Side-chain replacements in a minibinder against ribonuclease VapC

A surface that mixes charged and nonpolar groups poses an awkward chemical problem: a binder has to cover the greasy parts without stripping water from charges it cannot pair. The target here, the bacterial ribonuclease VapC, presented such a mixture, with arginines and glutamates among hydrophobic residues in its helices and loops. All the structures and binding effects below were inferred by computation, and none was observed in an experiment.

Target sequence: MGDRGTQASSDRPGWQNGCGSRQRSSEGRTGSRRLIVLDASSAVELLGGSPAAVGVATIIESERGTVPAHFDAEVYAAFRRRFRQGLVDRDRLEFVARRLPSLPVERVSLTSLLWEAHLLADRLSSSDAFYVALARLHDCELVTSDGRLARDAFDLAHIRLITAPETSL

Starting minibinder, 73 residues: MKHFSPTYYLWKGEKEFDEYEKIFKRLLEKYGDLPKKEFKKIFLKEVKKELGSNLPRAIFFFLILYGFYINRR

This is the structural model for those sequences.
């Protein structure tokens, strides 16, 4: 699928991934089609149906998602743990197994990210470093519901922290 | 004993997401150039016709599908 180019402007298949070429005319300014990195915690909110799920869905509705390739293993492992703890039922676990592959995010190889992640290794866990590395390489936001990652990476990448709605006092 | 949040139950029909996606992609080929508001109306109408009524679920799935397939221009 190497269609960069005409970015849909003439054909409008709409699904070309065509970030490669320059846009022209009013096909949306660079800011209006922003890429974001989605971490595993955000996907767990979405697929698990937590109170934050609609917030994540709204972001996915308006922005393009990309993830490092270990994302799928991390999301599934999180749901296995929640299943063993009784926090999700078997139907939800099977749903995740069926639907996670259908989540249309761009998956980026870990080898292409490794040097950037290495530069972050004194500040971040190895796993988190790949998410932050991906966000830095694309100069885009990292969407996470993990407050520790947000605090640990606040000066390393642009962080968008998703929280569940809370009843204020 | 805790109950799951209301949003947990939006995914209760997991096989149905495949059916929502099939409808979405079919409609996208024909109506993908319409403004979001008009496309959403068509999507919700067709989903109700083919899969039955569950408006909160249909709106939730629309957000996900629109974000991945249309709003990337």
């Amino acid at each position: 699928m190497g269609d960069r180019g005409t970015q849909a402007s003439s054909d409008r298949p709409g699904w070309q991934n065509g970030c490669g070429s320059r846009q022209r005319s009013s096909e949306g300014r660079t800011g209006s089609r922003r890429l974001i990195v989605l971490d595993a915690s955000s996907a767990v909110e979405l697929l698990g149906g937590s109170p934050a799920a609609v917030g994540v869905a709204t972001i996915i509705e308006s922005e393009r998602g990309t993830v490092p390739a270990h994302f799928d293993a991390e999301v599934y492992a999180a749901f296995r743990r929640r299943f063993r703890q009784g926090l999700v039922d078997r139907d939800r676990l099977e749903f995740v197994a069926r639907r996670l592959p259908s989540l249309p995010v761009e998956r980026v190889s870990l080898t292409s990210l490794l040097w950037e992640a290495h530069l972050l290794a004194d500040r971040l866990s190895s796993s988190d470093a790949f998410y932050v590395a991906l966000a830095r390489l694309h100069d885009c936001e990292l969407v996470t519901s993990d407050g520790r990652l947000a605090r640990d990476a606040f000066d390393l990448a642009h962080i968008r922290l998703i929280t569940a709605p809370e009843t204020s006092l | 004993m805790k109950h799951f949040s209301p949003t947990y139950y939006l995914w209760k029909g997991e096989k149905e997401f495949d059916e929502y996606e099939k409808i979405f992609k079919r409609l996208l080929e024909k109506y993908g150039d319409l403004p979001k508001k008009e496309f959403k109306k068509i999507f919700l109408k067709e989903v109700k016709k083919e899969l039955g009524s569950n408006l909160p679920r249909a709106i939730f799935f629309f957000l996900i599908l629109y974000g991945f397939y249309i709003n990337r221009r």

Each mutant was made from the best design so far, called the parent. The starting design had no reliably predicted position on VapC, so none of its residues had contacts that could be assigned.

The first mutant was Gly67→Phe + Arg73→Glu, changing the binder's third helix and its C-terminal residue. Predicted binding was about the same, and the parent was kept. Phe67 lay against target Ile60, Glu61, Leu103 and Pro104, while Glu73 found no lasting partner. An aromatic ring suits that mostly nonpolar patch, so the contacts did not explain the lack of gain.

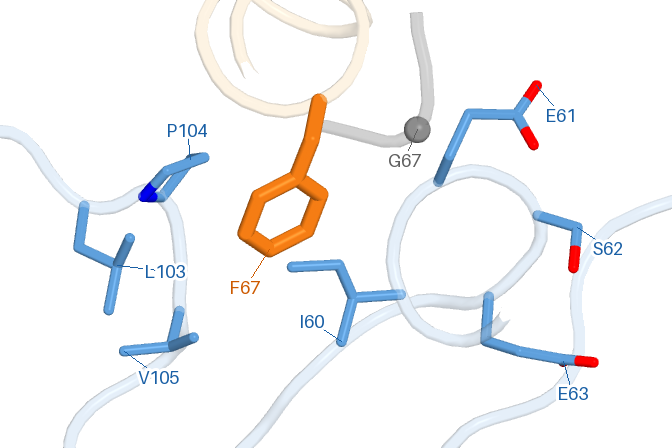
Gly67→Phe, with the old residue in gray, the new one in orange and target residues, including Ile60, Glu61, Leu103 and Pro104, in blue. Dashes in these pictures mark polar contacts in a single prediction; a bond that most other predictions lack is treated as absent in the text.

Arg73→Gln alone exchanged the terminal residue's positive side chain for a neutral amide. It performed on a par with the parent in silico. Gln73 only grazed target Arg12, and together with the glutamate result this suggested that the charge here mattered little.

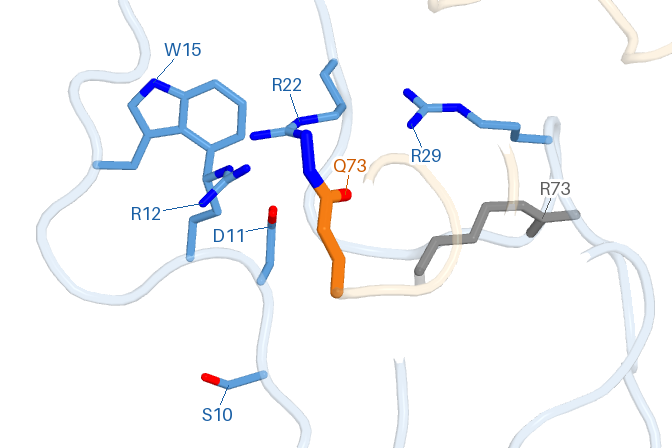
Arg73→Gln near target Asp11, Arg12 and Trp15, with the old binder overlaid on the new pose.

Trp11→Asn put a small polar side chain in place of a large aromatic one in the binder's N-terminal loop. The mutant was predicted to bind worse. It had no dependable placement either, so the loss of useful nonpolar surface was only a possible explanation.

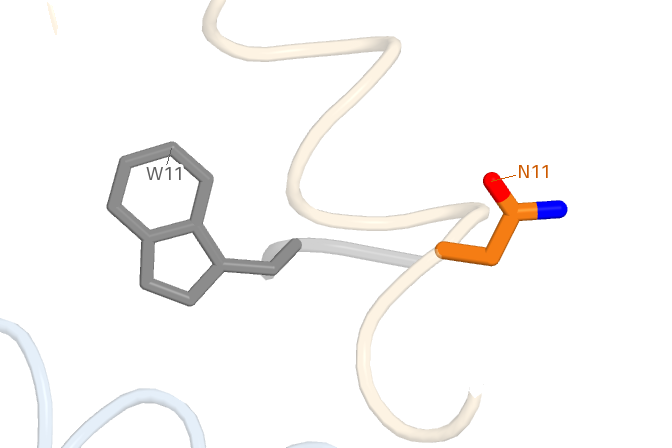
Trp11→Asn, with the old binder overlaid on the new pose and no target residue within drawing range.

Ile64→Lys + Tyr69→Val added a charge to the third helix and removed one of its rings. The predicted effect was negative, and the binding mode remained unresolved. Lysine interrupts a hydrophobic stretch and valine is a mediocre helix former, so either might have contributed.

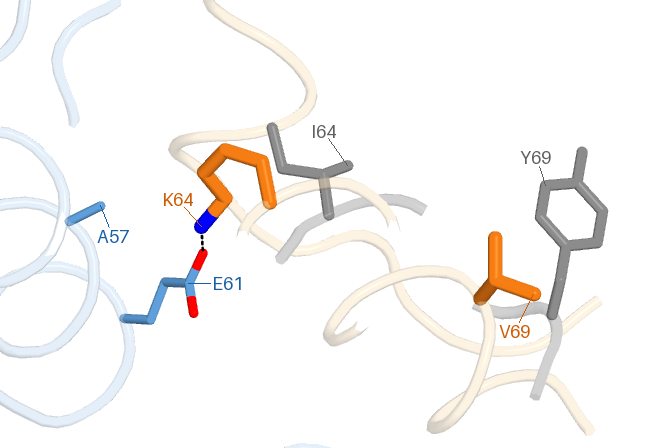
Ile64→Lys + Tyr69→Val with target Ala57 and Glu61, the old binder superimposed on the new pose.

Phe17→Gln + Asp33→Val + Gly67→Ala altered the first helix, the following loop and the third helix. This combination underperformed in silico. No trustworthy complex emerged to show which replacement was responsible.

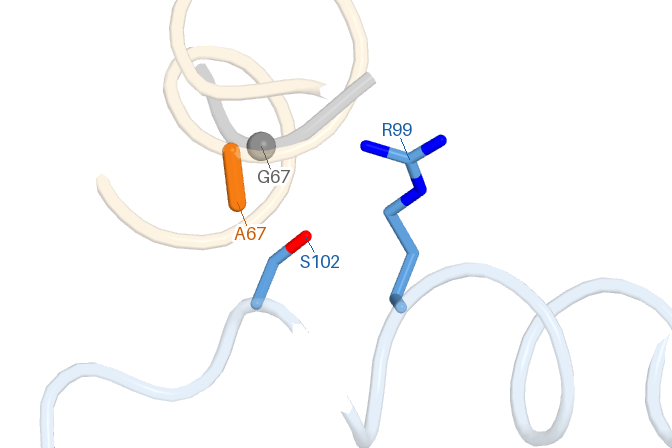
Gly67→Ala with target Arg99 and Ser102, the old binder superimposed on the new pose.

Thr7→Asp + Trp11→Gln + Phe60→Leu made the N-terminal loop more polar and shrank a hydrophobic side chain in the third helix. It was predicted to diminish binding, again without a settled pose. Both mutants with an amide at binder position 11 had now lost ground, hinting that the ring was useful, although the glutamine was not tested alone.

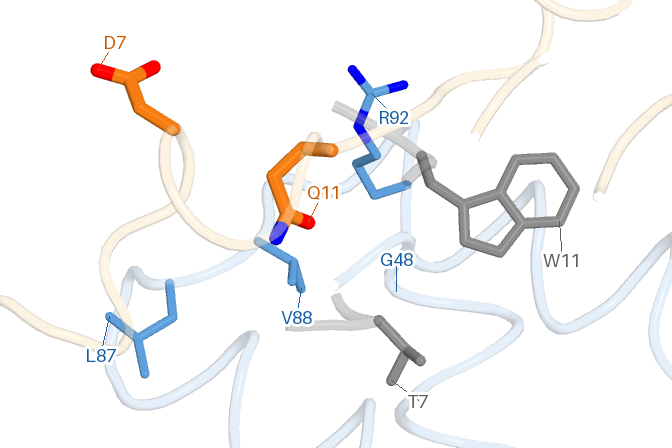
Thr7→Asp + Trp11→Gln with target Gly48, Leu87, Val88 and Arg92, the old binder overlaid on the new pose.

Lys36→His + Leu63→Asp changed the second helix and put an acid into the third. Predicted binding hardly moved. His36 made no consistent contact, and Asp63 merely brushed target Val54, whose side chain offers a carboxylate nothing to pair with.

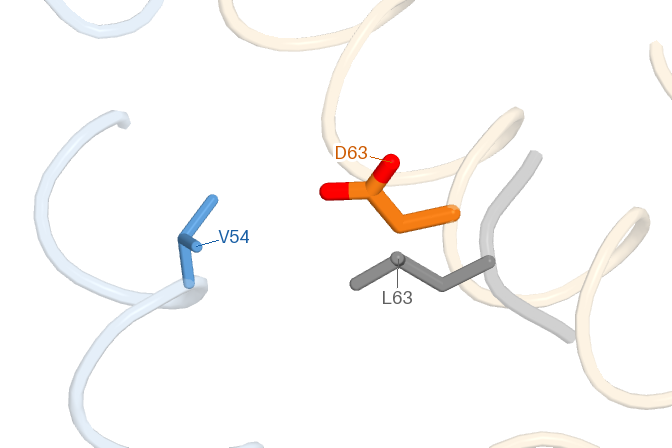
Leu63→Asp beside target Val54, with the old binder overlaid on the new pose.

Trp11→Phe + Glu14→Phe + Lys36→Pro kept a ring in the loop, added another to the first helix and placed proline in the second. The predicted effect was neutral, leaving the starting design as the parent. The placement was too uncertain to tell whether the replacements were inert or offset one another.

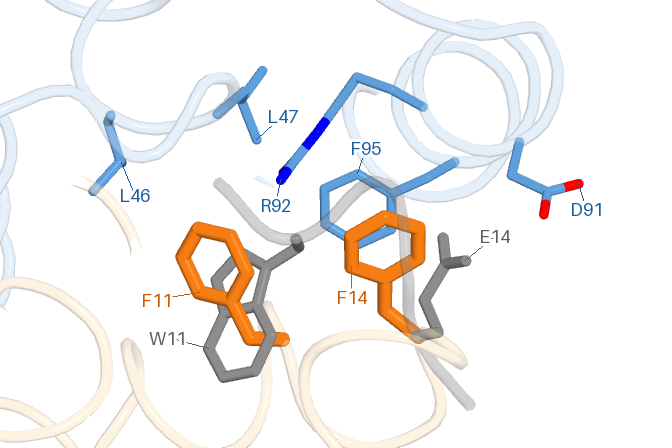
Trp11→Phe + Glu14→Phe with target Leu46, Leu47, Asp91, Arg92 and Phe95, the old binder superimposed on the new pose.

Tyr8→Asn exchanged an aromatic side chain in the N-terminal loop for a short amide. This mutant was predicted to bind far better and became the parent. The binder now had a defined pose, in which Asn8 made a backbone-to-backbone hydrogen bond with target Gly48 and also hydrogen-bonded to target Arg92. Asparagine is compact and tolerates unusual backbone angles, so it may have let the loop settle against the target's glycines, where main-chain groups are accessible. The gain belonged to this replacement, but removing tyrosine's bulk could have mattered as much as the new bonds.

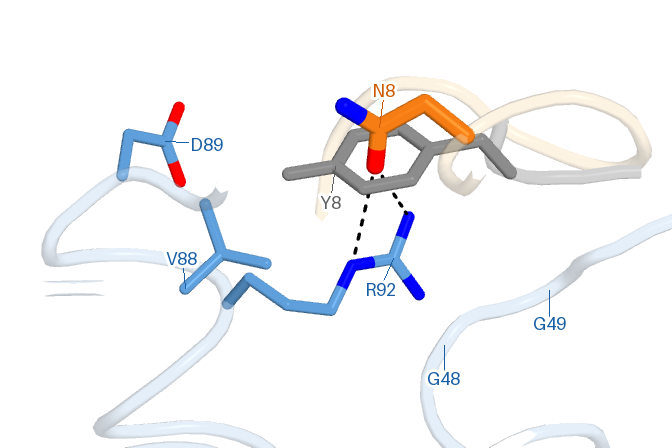
Tyr8→Asn with target Gly48, Gly49, Val88, Asp89 and Arg92.

Next came Phe4→Val + Leu10→Val + Tyr66→Phe. In the parent's loop, Phe4 rested on target Arg82, and Leu10 lay against target Gly49, sharing a backbone hydrogen bond with it. Tyr66, in the third helix, touched target Glu61. The mutant underperformed its parent in silico. Val4 had no stable contact, Val10 still touched Gly49 but without the hydrogen bond, and Phe66 stayed on Glu61. The binder shifted, bringing its Phe68 onto target Ser102 while losing the Asn8 hydrogen bonds and the contact between its Thr7 and target Gly48. Shorter, β-branched valines may have loosened the loop, though neither was isolated.

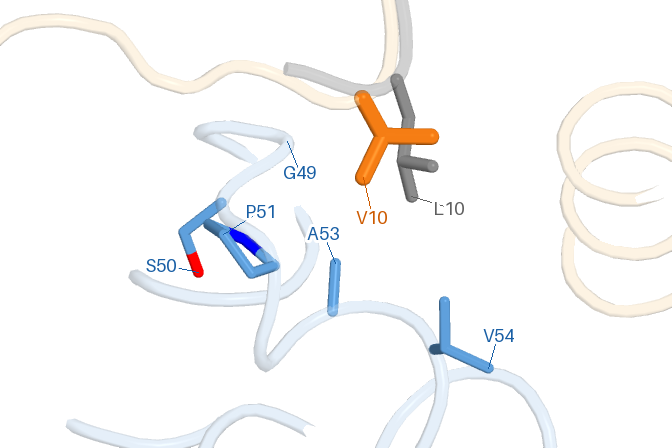
Leu10→Val with target Gly49, Ser50, Pro51, Ala53 and Val54.

Glu14→Pro + Leu63→Ala replaced a first-helix glutamate that touched target Phe95 and a third-helix leucine that touched target Ala57, Thr58 and Glu61. The pair was predicted to boost binding and was carried forward. Pro14 sat against target Asp91, Arg92 and Phe95, while Ala63 retained Ala57 and Glu61. Proline is often tolerated near the start of a helix, and its nonpolar ring probably suited Phe95 better than a carboxylate did. Alanine may also have eased crowding between the helices. Here too the pose moved, gaining the Phe68 contact with target Ser102 and losing the same Thr7 and Asn8 interactions, so those were apparently dispensable in this setting.

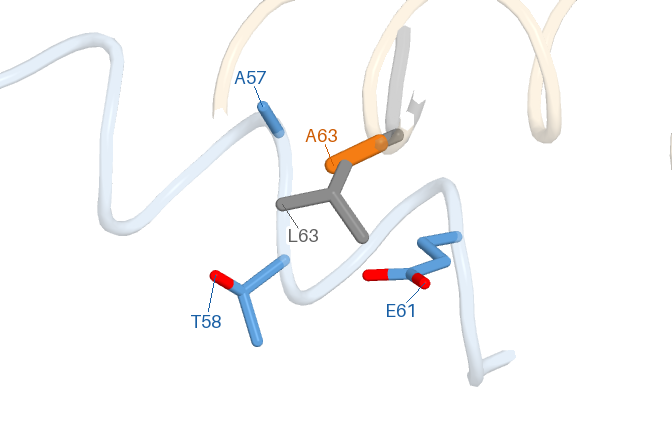
Leu63→Ala with target Ala57, Thr58 and Glu61.

Pro14→Ala + Phe17→Glu changed the proline lying on target Asp91, Arg92 and Phe95, along with a ring one turn away that also met Phe95. The predicted effect was strongly negative, and the binder no longer held a reliable position. A likely reason was the loss of nonpolar cover over Phe95, with a charge placed beside it, but the shares of the two replacements could not be separated.

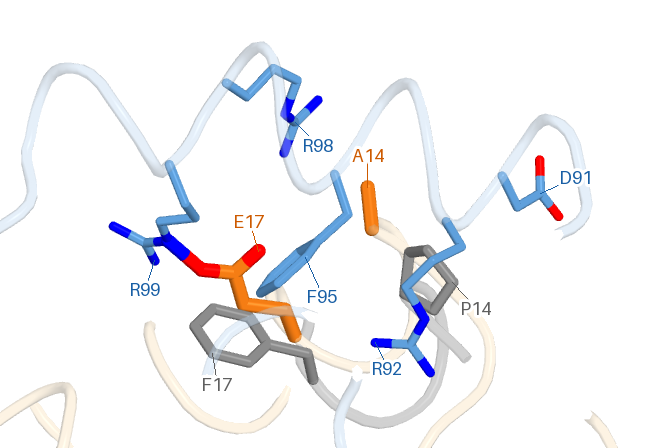
Pro14→Ala + Phe17→Glu with target Asp91, Arg92, Phe95, Arg98 and Arg99.

Pro6→Asp replaced a loop residue that had no regular contact with VapC. Predicted binding was essentially unchanged, and the parent stayed. Asp6 was similarly unengaged, which probably explained the tolerance. Elsewhere, binder Tyr9 reached target Pro51 and binder Phe17 reached target Arg99, with no evident benefit.

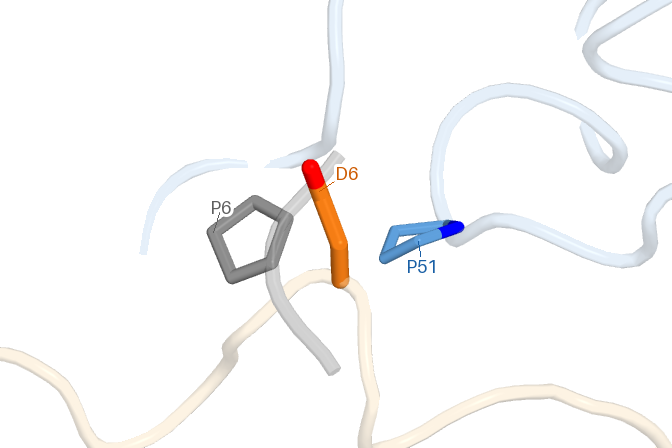
Pro6→Asp with target Pro51.

Trp11→Phe + Asp18→Glu + Ile64→Phe spanned the loop and the first and third helices. Trp11 had touched target Leu47, Gly49, Arg92 and Phe95, with a backbone hydrogen bond to Arg92. Asp18 had formed a salt bridge with target Arg99, and Ile64 had rested on target Leu46. The mutant outperformed the parent in silico and took its place. Phe11 kept the tryptophan's interactions except that with Leu47, Glu18 only skimmed Arg99, and Phe64 remained on Leu46. The Asn8 hydrogen bonds returned, as did the Thr7 contact with target Gly48. The smaller ring at position 11 may have let the loop reseat, or the larger residue at 64 may have covered Leu46 better. Either way, the combination gained despite giving up a salt bridge.

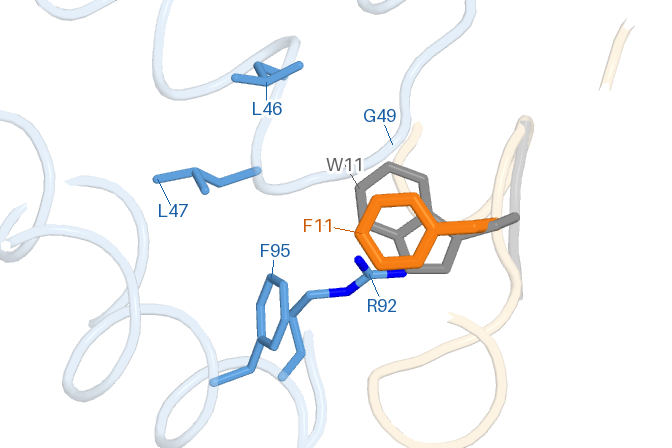
Trp11→Phe with target Leu46, Leu47, Gly49, Arg92 and Phe95.

Lys2→Tyr put a ring near the binder's N-terminus, where the lysine had no persistent partner. The mutant was predicted to bind about as well as the parent and was not kept. Tyr2 found no partner either. The Thr7 contact with target Gly48 and the Asn8 hydrogen bonds disappeared again, further evidence that they did not decide the outcome by themselves.

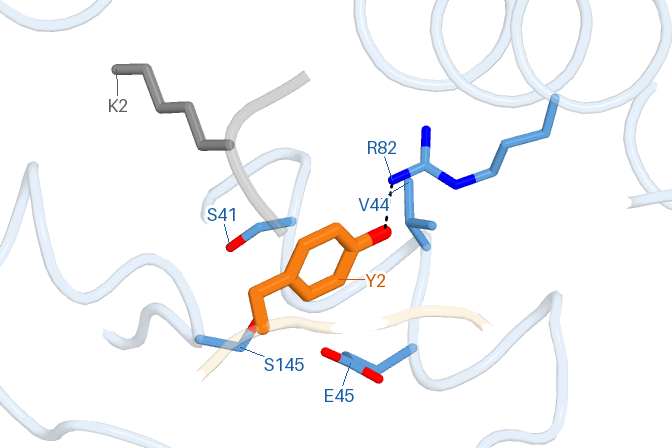
Lys2→Tyr with target Ser41, Val44, Glu45 and Arg82, the old binder overlaid on the new pose.

The best design overall carried Tyr8→Asn + Trp11→Phe + Glu14→Pro + Asp18→Glu + Leu63→Ala + Ile64→Phe. It had a confidently modelled interface and was predicted to bind far better than the start.

Final sequence: MKHFSPTNYLFKGPKEFEEYEKIFKRLLEKYGDLPKKEFKKIFLKEVKKELGSNLPRAIFFFAFLYGFYINRR

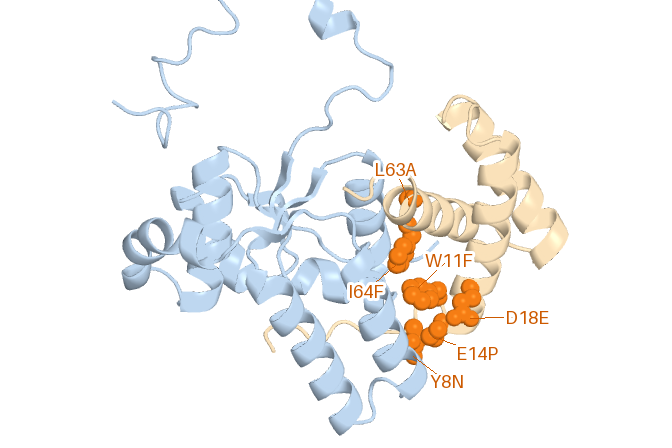
The final complex, with VapC in pale blue, the binder in pale orange and the side chains that differ from the start as orange spheres.

Against this target, the predictions favored a binder loop lying along target Gly48 and Gly49, with backbone hydrogen bonds from binder Asn8, Tyr9 and Leu10. Asparagine in place of tyrosine at position 8 was the only gain traced to a single replacement. They also favored nonpolar rings around target Phe95, supplied by binder Phe11, Pro14 and Phe17. The third helix provided a hydrophobic face, with Phe60 on target Ala53, Val54 and Ala57, a small Ala63 on target Ala57 and Glu61, Phe64 on target Leu46, and Phe68 in the patch around target Ile60 and Leu103. Salt bridges joined binder Glu21 to target Arg99 and binder Lys36 to target Glu61, although their worth was never isolated.

With the caution that most replacements came in groups, the predictions argued against polar side chains at binder positions 11 and 17, lysine at 64, and valines at 4 and 10. Replacements at positions 2, 6 and 73 made little difference. What the models favored was a closely fitted loop with a compact polar residue at position 8, supported by nonpolar side chains sized to the neighboring target helices.